Client: The target is an SRPBCC family protein from an unclassified Alteribacillus: MFKSNFTAQTIVAAPLEEVWEFFQNPKALESLTTFPQVLVISPSKTEEGALITLEIQSGFFSLEWTSRITEVKELSRFVDEGLNIPFPFISWKHEHSFQDFGDFTGIADSVTFSSYLPAFLIKLGLKRMFRDRGIAVKKHFSIK

The starting design is a 68-residue minibinder: MKSELEEIIEEVEDFLEKQKKEGGGSEAVEEVKRFLRKLEKNGDYDVEDAVIIILLLLAKVEKEAKEE

Predicted starting complex, target first:
């Protein structure tokens, strides 16, 4: 078992309330995750106790990912923790933090995980995924 | 001196060797092996793209092992 953490930060040209409201709909993940593609199959809002189920699409097969929202602090942060997550993950805790910079909002992602595989492999995959997510979220708020 | 891609290949090969003892001789395992050979042949492959593909393929191996 290998344990580590990964962090990423993105700044978007939109006020805090607008960015926060975008992330309160789990369907936002479909638009922010371009490789691999995901489908949100449990339509619920981001509130404590909510279950979020994703289908991760990979060509001819799919993987299921279920998380629970374990903490919500309005306009500030929320946390999801893995309940049923695919190999190679053993545990997953993802903190989403939002910082008010006036006309801009800072988005911070902090992932604490454990894995059957060495952490460097996981971090390389997370680096790519969060880079793509950062690009996608910036694009979303630049198109109005 | 090992490249980052060579280190990744070694870690995945080590993992697959351990899985042999657990009866994981499936099509998904062969798919992983084919992808690793492609990486060895093409040293210019994007490392982060390769890792995502490897992680997805390894998850497929585990899923197929459970479905037996």
């Amino acid at each position: 078992m290998f344990k580590s953490n990964f962090t990423a930060q993105t700044i978007v040209a939109a006020p805090l309330e607008e960015v926060w409201e975008f992330f309160q709909n789990p369907k936002a993940l479909e638009s922010l995750t371009t490789f691999p593609q995901v489908l949100v199959i449990s339509p619920s809002k981001t509130e404590e106790g909510a279950l979020i189920t994703l289908e991760i699409q990979s060509g001819f097969f799919s993987l299921e990912w279920t998380s629970r929202i374990t903490e919500v602090k309005e306009l500030s942060r929320f946390v999801d923790e893995g309940l049923n997550i695919p190999f190679p993950f053993i545990s997953w805790k993802h903190e989403h933090s939002f910082q008010d910079f006036g006309d801009f909002t800072g988005i911070a992602d902090s992932v604490t995980f454990s894995s059957y595989l060495p952490a460097f492999l996981i971090k390389l995959g997370l680096k790519r995924m969060f880079r793509d997510r950062g690009i996608a979220v910036k694009k979303h708020f630049s198109i109005k | 001196m090992k490249s980052e891609l060579e280190e990744i290949i070694e870690e995945v090969e080590d993992f697959l060797e351990k899985q042999k003892k657990e009866g994981g001789g499936s099509e998904a395992v062969e798919e992983v092996k084919r992808f690793l050979r492609k990486l060895e042949k093409n040293g210019d492959y994007d490392v982060e793209d390769a890792v995502i593909i490897i992680l997805l393929l390894l998850a497929k191996v585990e899923k197929e092992a459970k479905e037996e």

How does it sit?

Consultant: Every structure and outcome here is a computed prediction, untested by experiment. Binder helix 1 lays E4, E7, I8, E11 and F15 against target F87, L117, P118, F120, L121 and L124. Binder helix 3 runs from E48 and D49, which form salt bridges with target K127, R128 and R131, through a hydrophobic middle to K63, which hydrogen-bonds to the backbone of target S62.

Client: What happens with the binder swaps L55S, A59M and K60M?

Consultant: Predicted affinity is far lower. Binder L55 originally grazes target P88, L117, L121 and I122, while A59 and K60 meet target L63 and F61. The mutant cannot be placed reliably. Serine may suit those oily surroundings poorly, but no swap is isolated.

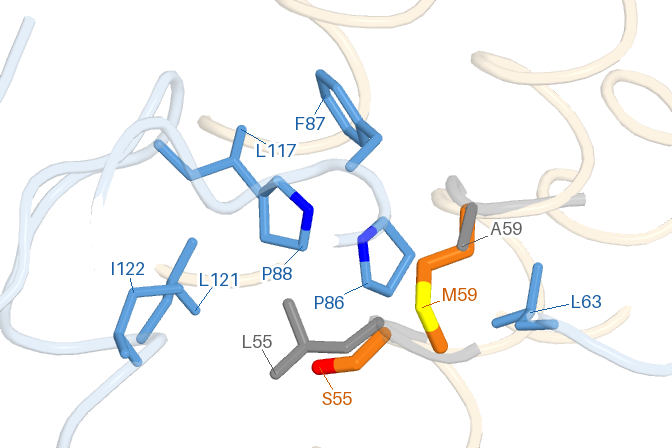
A59M and L55S are laid onto the earlier pose near target L63, F87 and L121, with old side chains gray, new ones orange and target residues blue. These views use one predicted model apiece and draw its polar contacts as dashes; the text counts only contacts that most of the models share.

Client: What about L56N?

Consultant: It is predicted to be harmful. Leucine rests against target P36 and S58; asparagine instead hydrogen-bonds to S58, and binder I52 loses target M129. The new bond apparently cannot repay the lost packing.

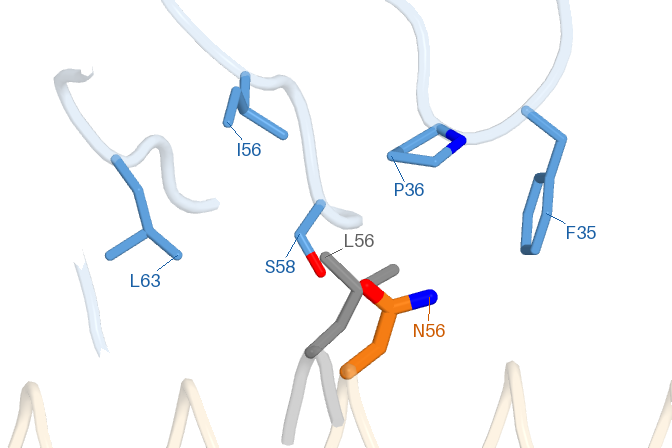
L56N is shown with target P36, I56 and S58.

Client: And next door, L55N?

Consultant: Predicted affinity is lower. Asparagine brushes the same nonpolar target residues as leucine, though binder I52 again loses target M129. The likely cost is holding an amide away from water without a hydrogen-bond partner.

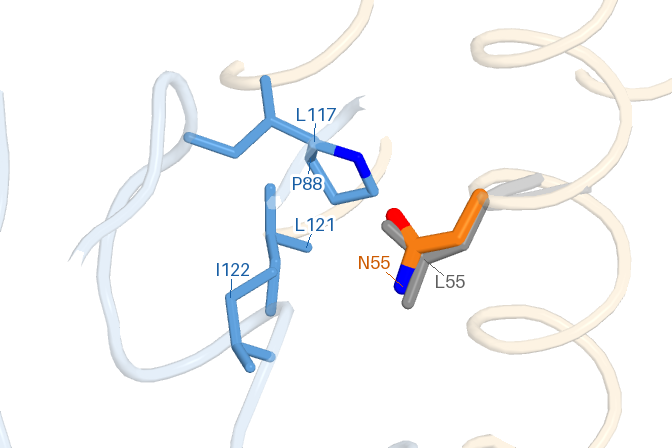
L55N appears among target P88, L117, L121 and I122.

Client: How do I8Y, F15V and L56T fare?

Consultant: Together they are predicted to be very harmful, leaving no dependable pose. Beforehand, binder I8 contacts target L121 and L124, F15 meets target F87 and L117, and L56 meets target P36 and S58. Changing side-chain size on both helices may spoil the fit.

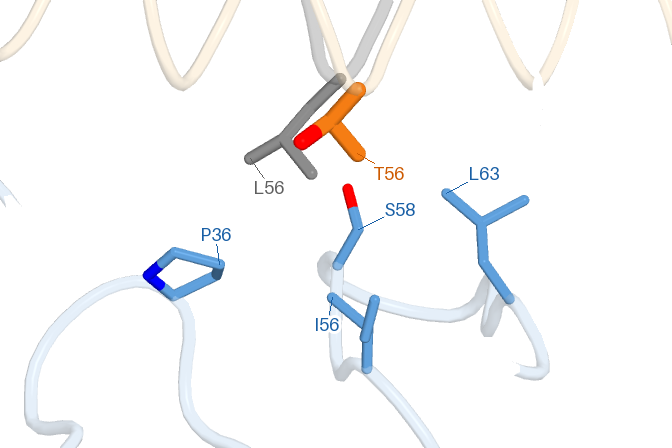
L56T is drawn beside target P36, S58 and L63.

Client: What about the aromatic swaps E4W, A59Y and K60Y?

Consultant: This mutant's predicted affinity is much lower. The original side chains lie against target L124, L63 and F61, respectively. The rings might crowd the interface, particularly in place of a small alanine, but their placement is too uncertain to tell.

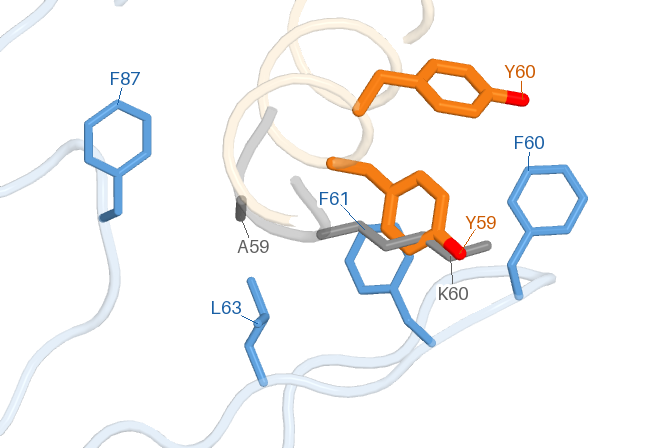
A59Y and K60Y are shown with target F61, L63 and F87.

Client: Suppose E4Q and I8L accompany L56N?

Consultant: Predicted affinity is far lower. Binder Q4 only skims target L124, L8 keeps target L121 but loses L124, and N56 hardly reaches target P36 and S58. The drop exceeds that of L56N alone, suggesting an added cost from looser helix 1 packing.

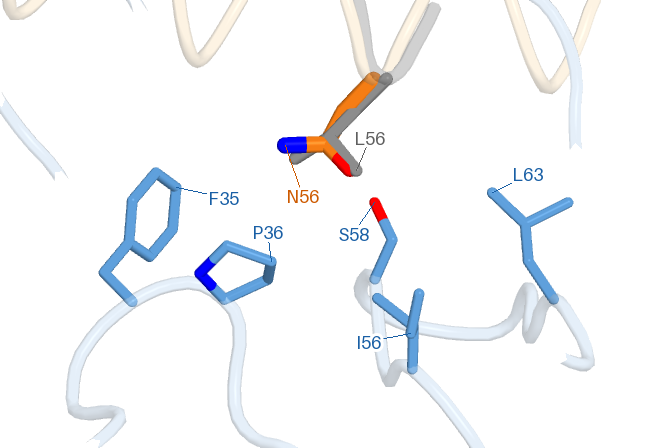
L56N appears near target F35, P36 and S58.

Client: What do E7R, E11K and E48S do?

Consultant: They are predicted to be harmful. Binder position 7 loses target F120, and position 11 keeps F120 but loses target P118. Binder S48 touches target R128 but forfeits glutamate's salt bridges to target K127 and R131. A more positive binder plausibly suits this basic patch less well.

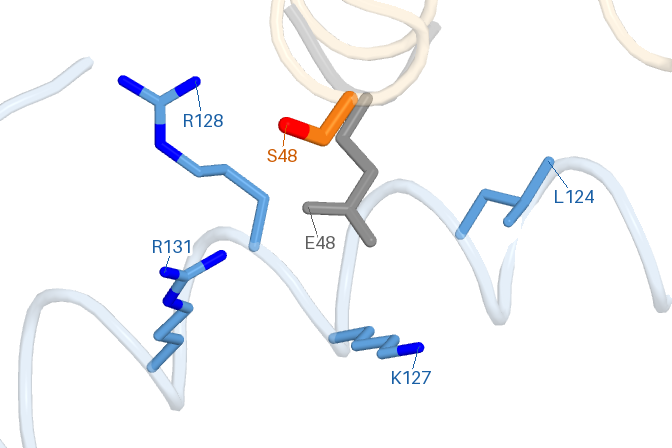
E48S is drawn with target K127, R128 and R131.

Client: And L55K alone?

Consultant: Predicted affinity is much lower, and no trustworthy pose emerges. Leucine's light contacts are all with nonpolar target residues, so lysine would probably have to bury its charge. Taken with L55N, this suggests that even a lightly touching position can need hydrophobic character.

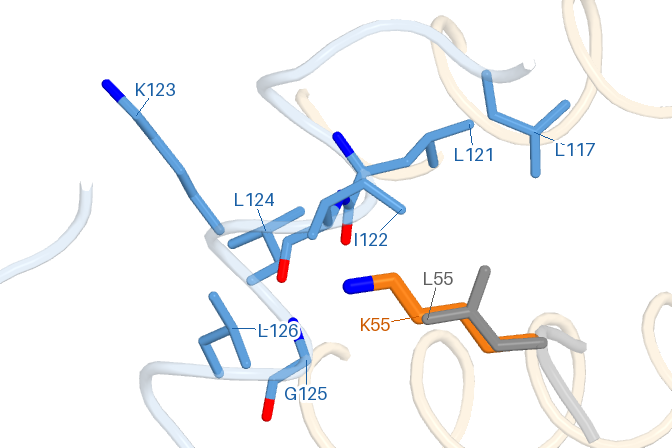
L55K is laid onto the earlier pose beside target L117, L121 and I122.

Client: How about V51E, L56M and A59G?

Consultant: The combination is predicted to be strongly harmful. Binder V51 originally leans on target L121 and L124, L56 on target P36 and S58, and A59 on target L63. The new contacts are uncertain. Glutamate may fit poorly beside leucines, and glycine may loosen the helix.

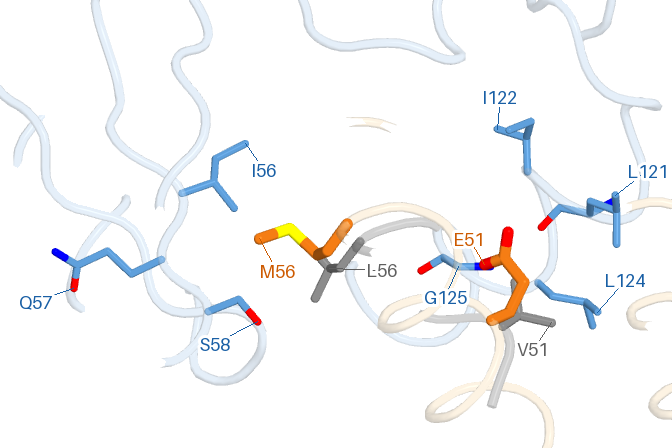
L56M and V51E appear with target S58, L121 and L124.

Client: What does I8V do?

Consultant: Predicted affinity is higher, so this mutant replaces the start as the incumbent, the best design so far. Valine keeps target L121 and releases L124, while binder L55 settles against target P88. Trimming a carbon may let the helices seat more comfortably.

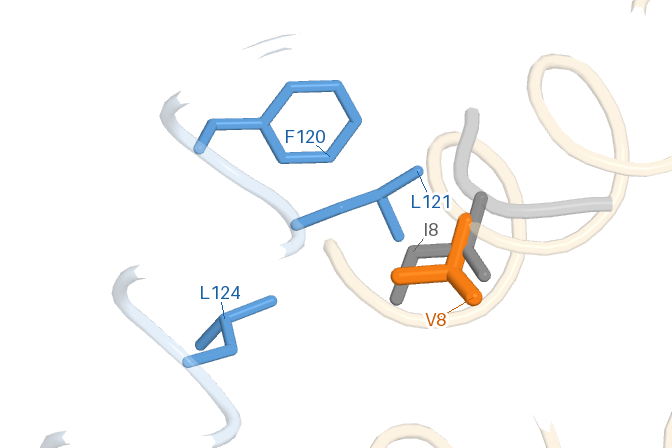
I8V is shown beside target F120, L121 and L124.

Client: And adding E40R, V51A and I52V?

Consultant: That is predicted to be helpful, and all three join I8V in the incumbent. Binder position 40, on helix 2, has no stable target contact either way. Binder A51 keeps target L124 but releases L121; V52 keeps target F35, G125 and R128 but releases M129. Binder L55 now presses against target L121 and I122, perhaps because smaller neighbors let it approach. No single swap can take the credit.

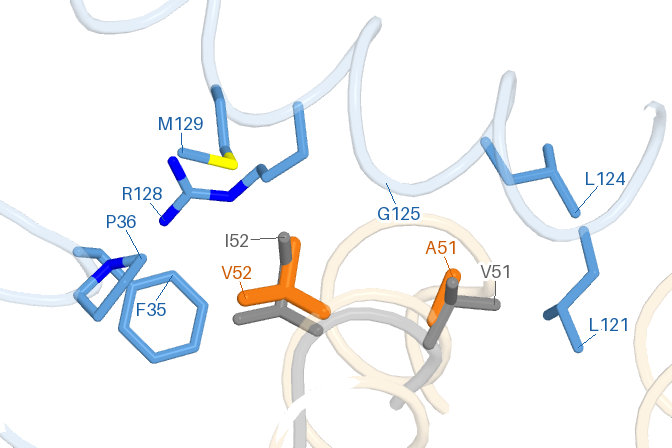
I52V and V51A are drawn with target F35, L124, G125 and R128.

Client: What comes of V12Y, I53K and L58W?

Consultant: Predicted affinity is far lower than the incumbent's. Where binder V12 grazes target L121, tyrosine contacts L121 and P118 and hydrogen-bonds to the latter's backbone. Binder K53 retains target F35, and W58 adds target L117 to F87. However, binder E4, V8 and F15 lose target L124, L121 and F87, respectively, with V8 moving to target F120. The added bulk seems to displace helix 1.

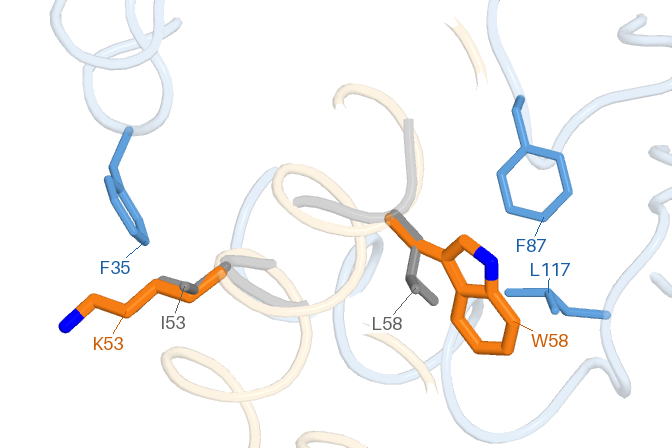
L58W and I53K appear beside target F35, F87 and L117.

Client: What about E11L, L56A and E62D?

Consultant: The set is predicted to be harmless, with about the same affinity, so the incumbent stays. Binder L11 keeps target P118 and trades F120 for L121, A56 loses target P36, and D62 retains target F87. Elsewhere, binder D49, V52 and I54 gain packing against target R128, P36 and L121, while binder E4 loses target L124. Gains and losses may cancel.

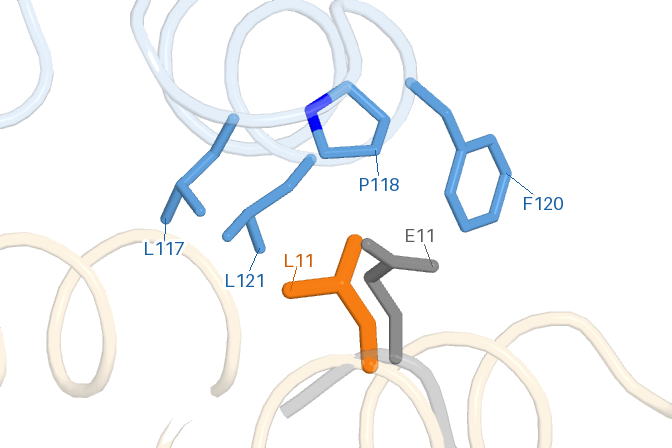
E11L is shown with target P118, F120 and L121.

Client: How do D49I, K60T and K63Y compare?

Consultant: Predicted affinity is much lower. Binder I49 touches target R128 without the salt bridge, and T60 keeps target F61. Binder Y63 meets target L63, giving up F61 and the S62 backbone bond. Binder D46 picks up a bridge to target R128 and V8 gains target F120, but E4 loses target L124. The replacements apparently cannot match the original polar contacts.

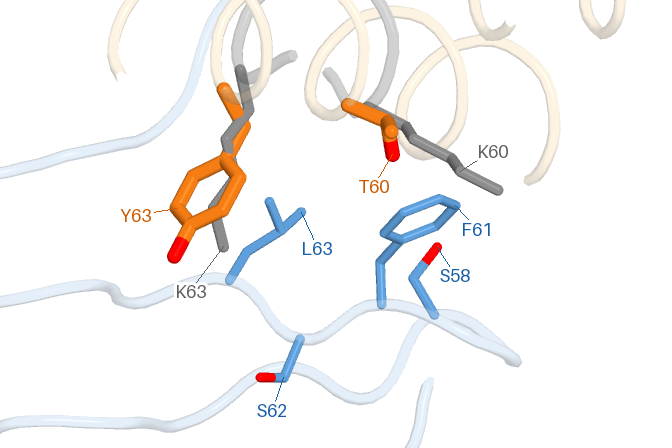
K63Y and K60T are drawn near target F61, S62 and L63.

Client: And L56A by itself?

Consultant: It is predicted to be harmful. Alanine loses leucine's contact with target P36 and only brushes target S58 and F61, probably leaving a gap. That suggests E11L, E62D or both offset this cost in the earlier combination.

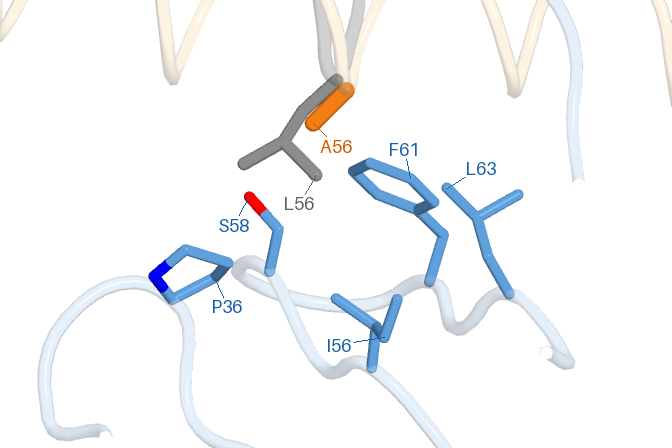
L56A appears with target P36, S58 and F61.

Client: What happens with E7W, E11S and the reversal V52I?

Consultant: Predicted affinity is lower. Binder W7 still meets target F120, and I52 has the same partners as valine. Binder S11 keeps target F120 but loses P118, and E4 loses target L124. Weaker helix 1 packing may contribute, though the contacts do not single out a swap.

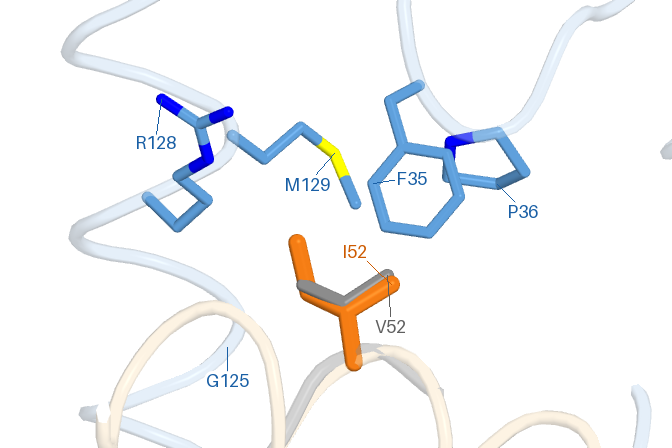
V52I is shown beside target F35, G125 and R128.

Client: What about E4L, E7M and E62V?

Consultant: They are predicted to be helpful, and this mutant becomes the incumbent. Binder L4 adds target F120 to L124, M7 keeps target F120, and V62 keeps target F87. Nonpolar side chains probably suit these greasy partners better than glutamates do, even though binder E11 loses target F120 and F15 loses target L117. The gain belongs to the group.

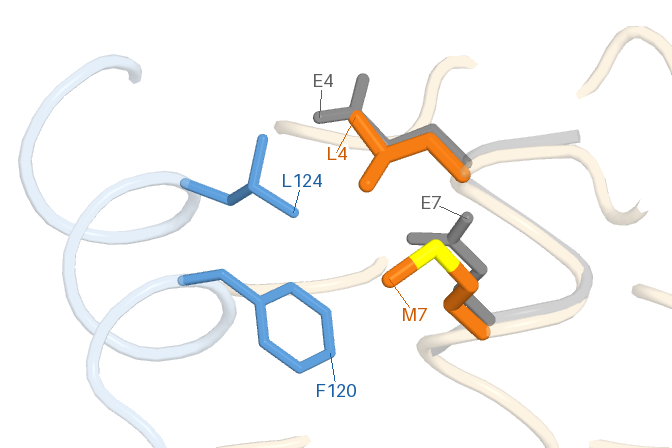
E4L and E7M are drawn with target F120 and L124.

Client: Which design is best overall?

Consultant: That incumbent, whose predicted affinity is far higher than the start's. It carries E4L, E7M, I8V, E40R, V51A, I52V and E62V: MKSLLEMVIEEVEDFLEKQKKEGGGSEAVEEVKRFLRKLRKNGDYDVEDAAVIILLLLAKVVKEAKEE

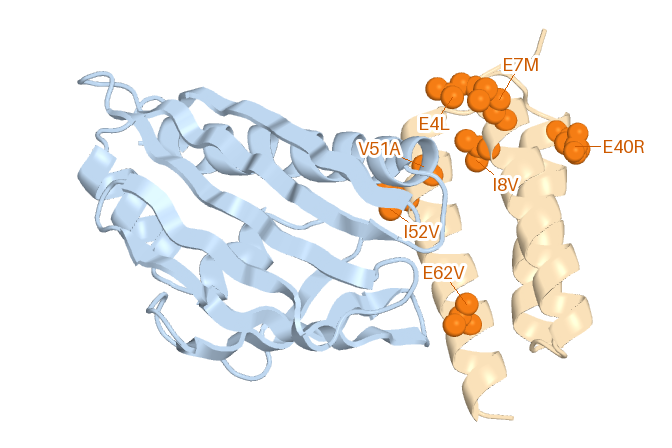
The final complex shows the target in pale blue and the binder in pale orange, with side chains changed from the start as orange spheres.

Client: So what does this target want from a binder?

Consultant: The predictions favor a hydrophobic face with polar anchors at its ends. On binder helix 1, that means nonpolar L4, M7 and a compact V8 against target F120, L121 and L124. On helix 3, they favor small A51 and V52 beside leucines at 55 and 56, with those leucines covering target L121, I122 and P36. Binder F15, L58 and V62 gather around target F87. At the ends, they favor acidic E48 and D49 facing target K127, R128 and R131, and K63 reaching the target S62 backbone.

They disfavor polar or charged residues at binder position 55, asparagine or alanine at 56, and combinations that add large rings or remove the polar anchors. The evidence is clearest at 8, 55 and 56, where single swaps isolate the effect; the rest is inferred from grouped swaps and modelled contacts.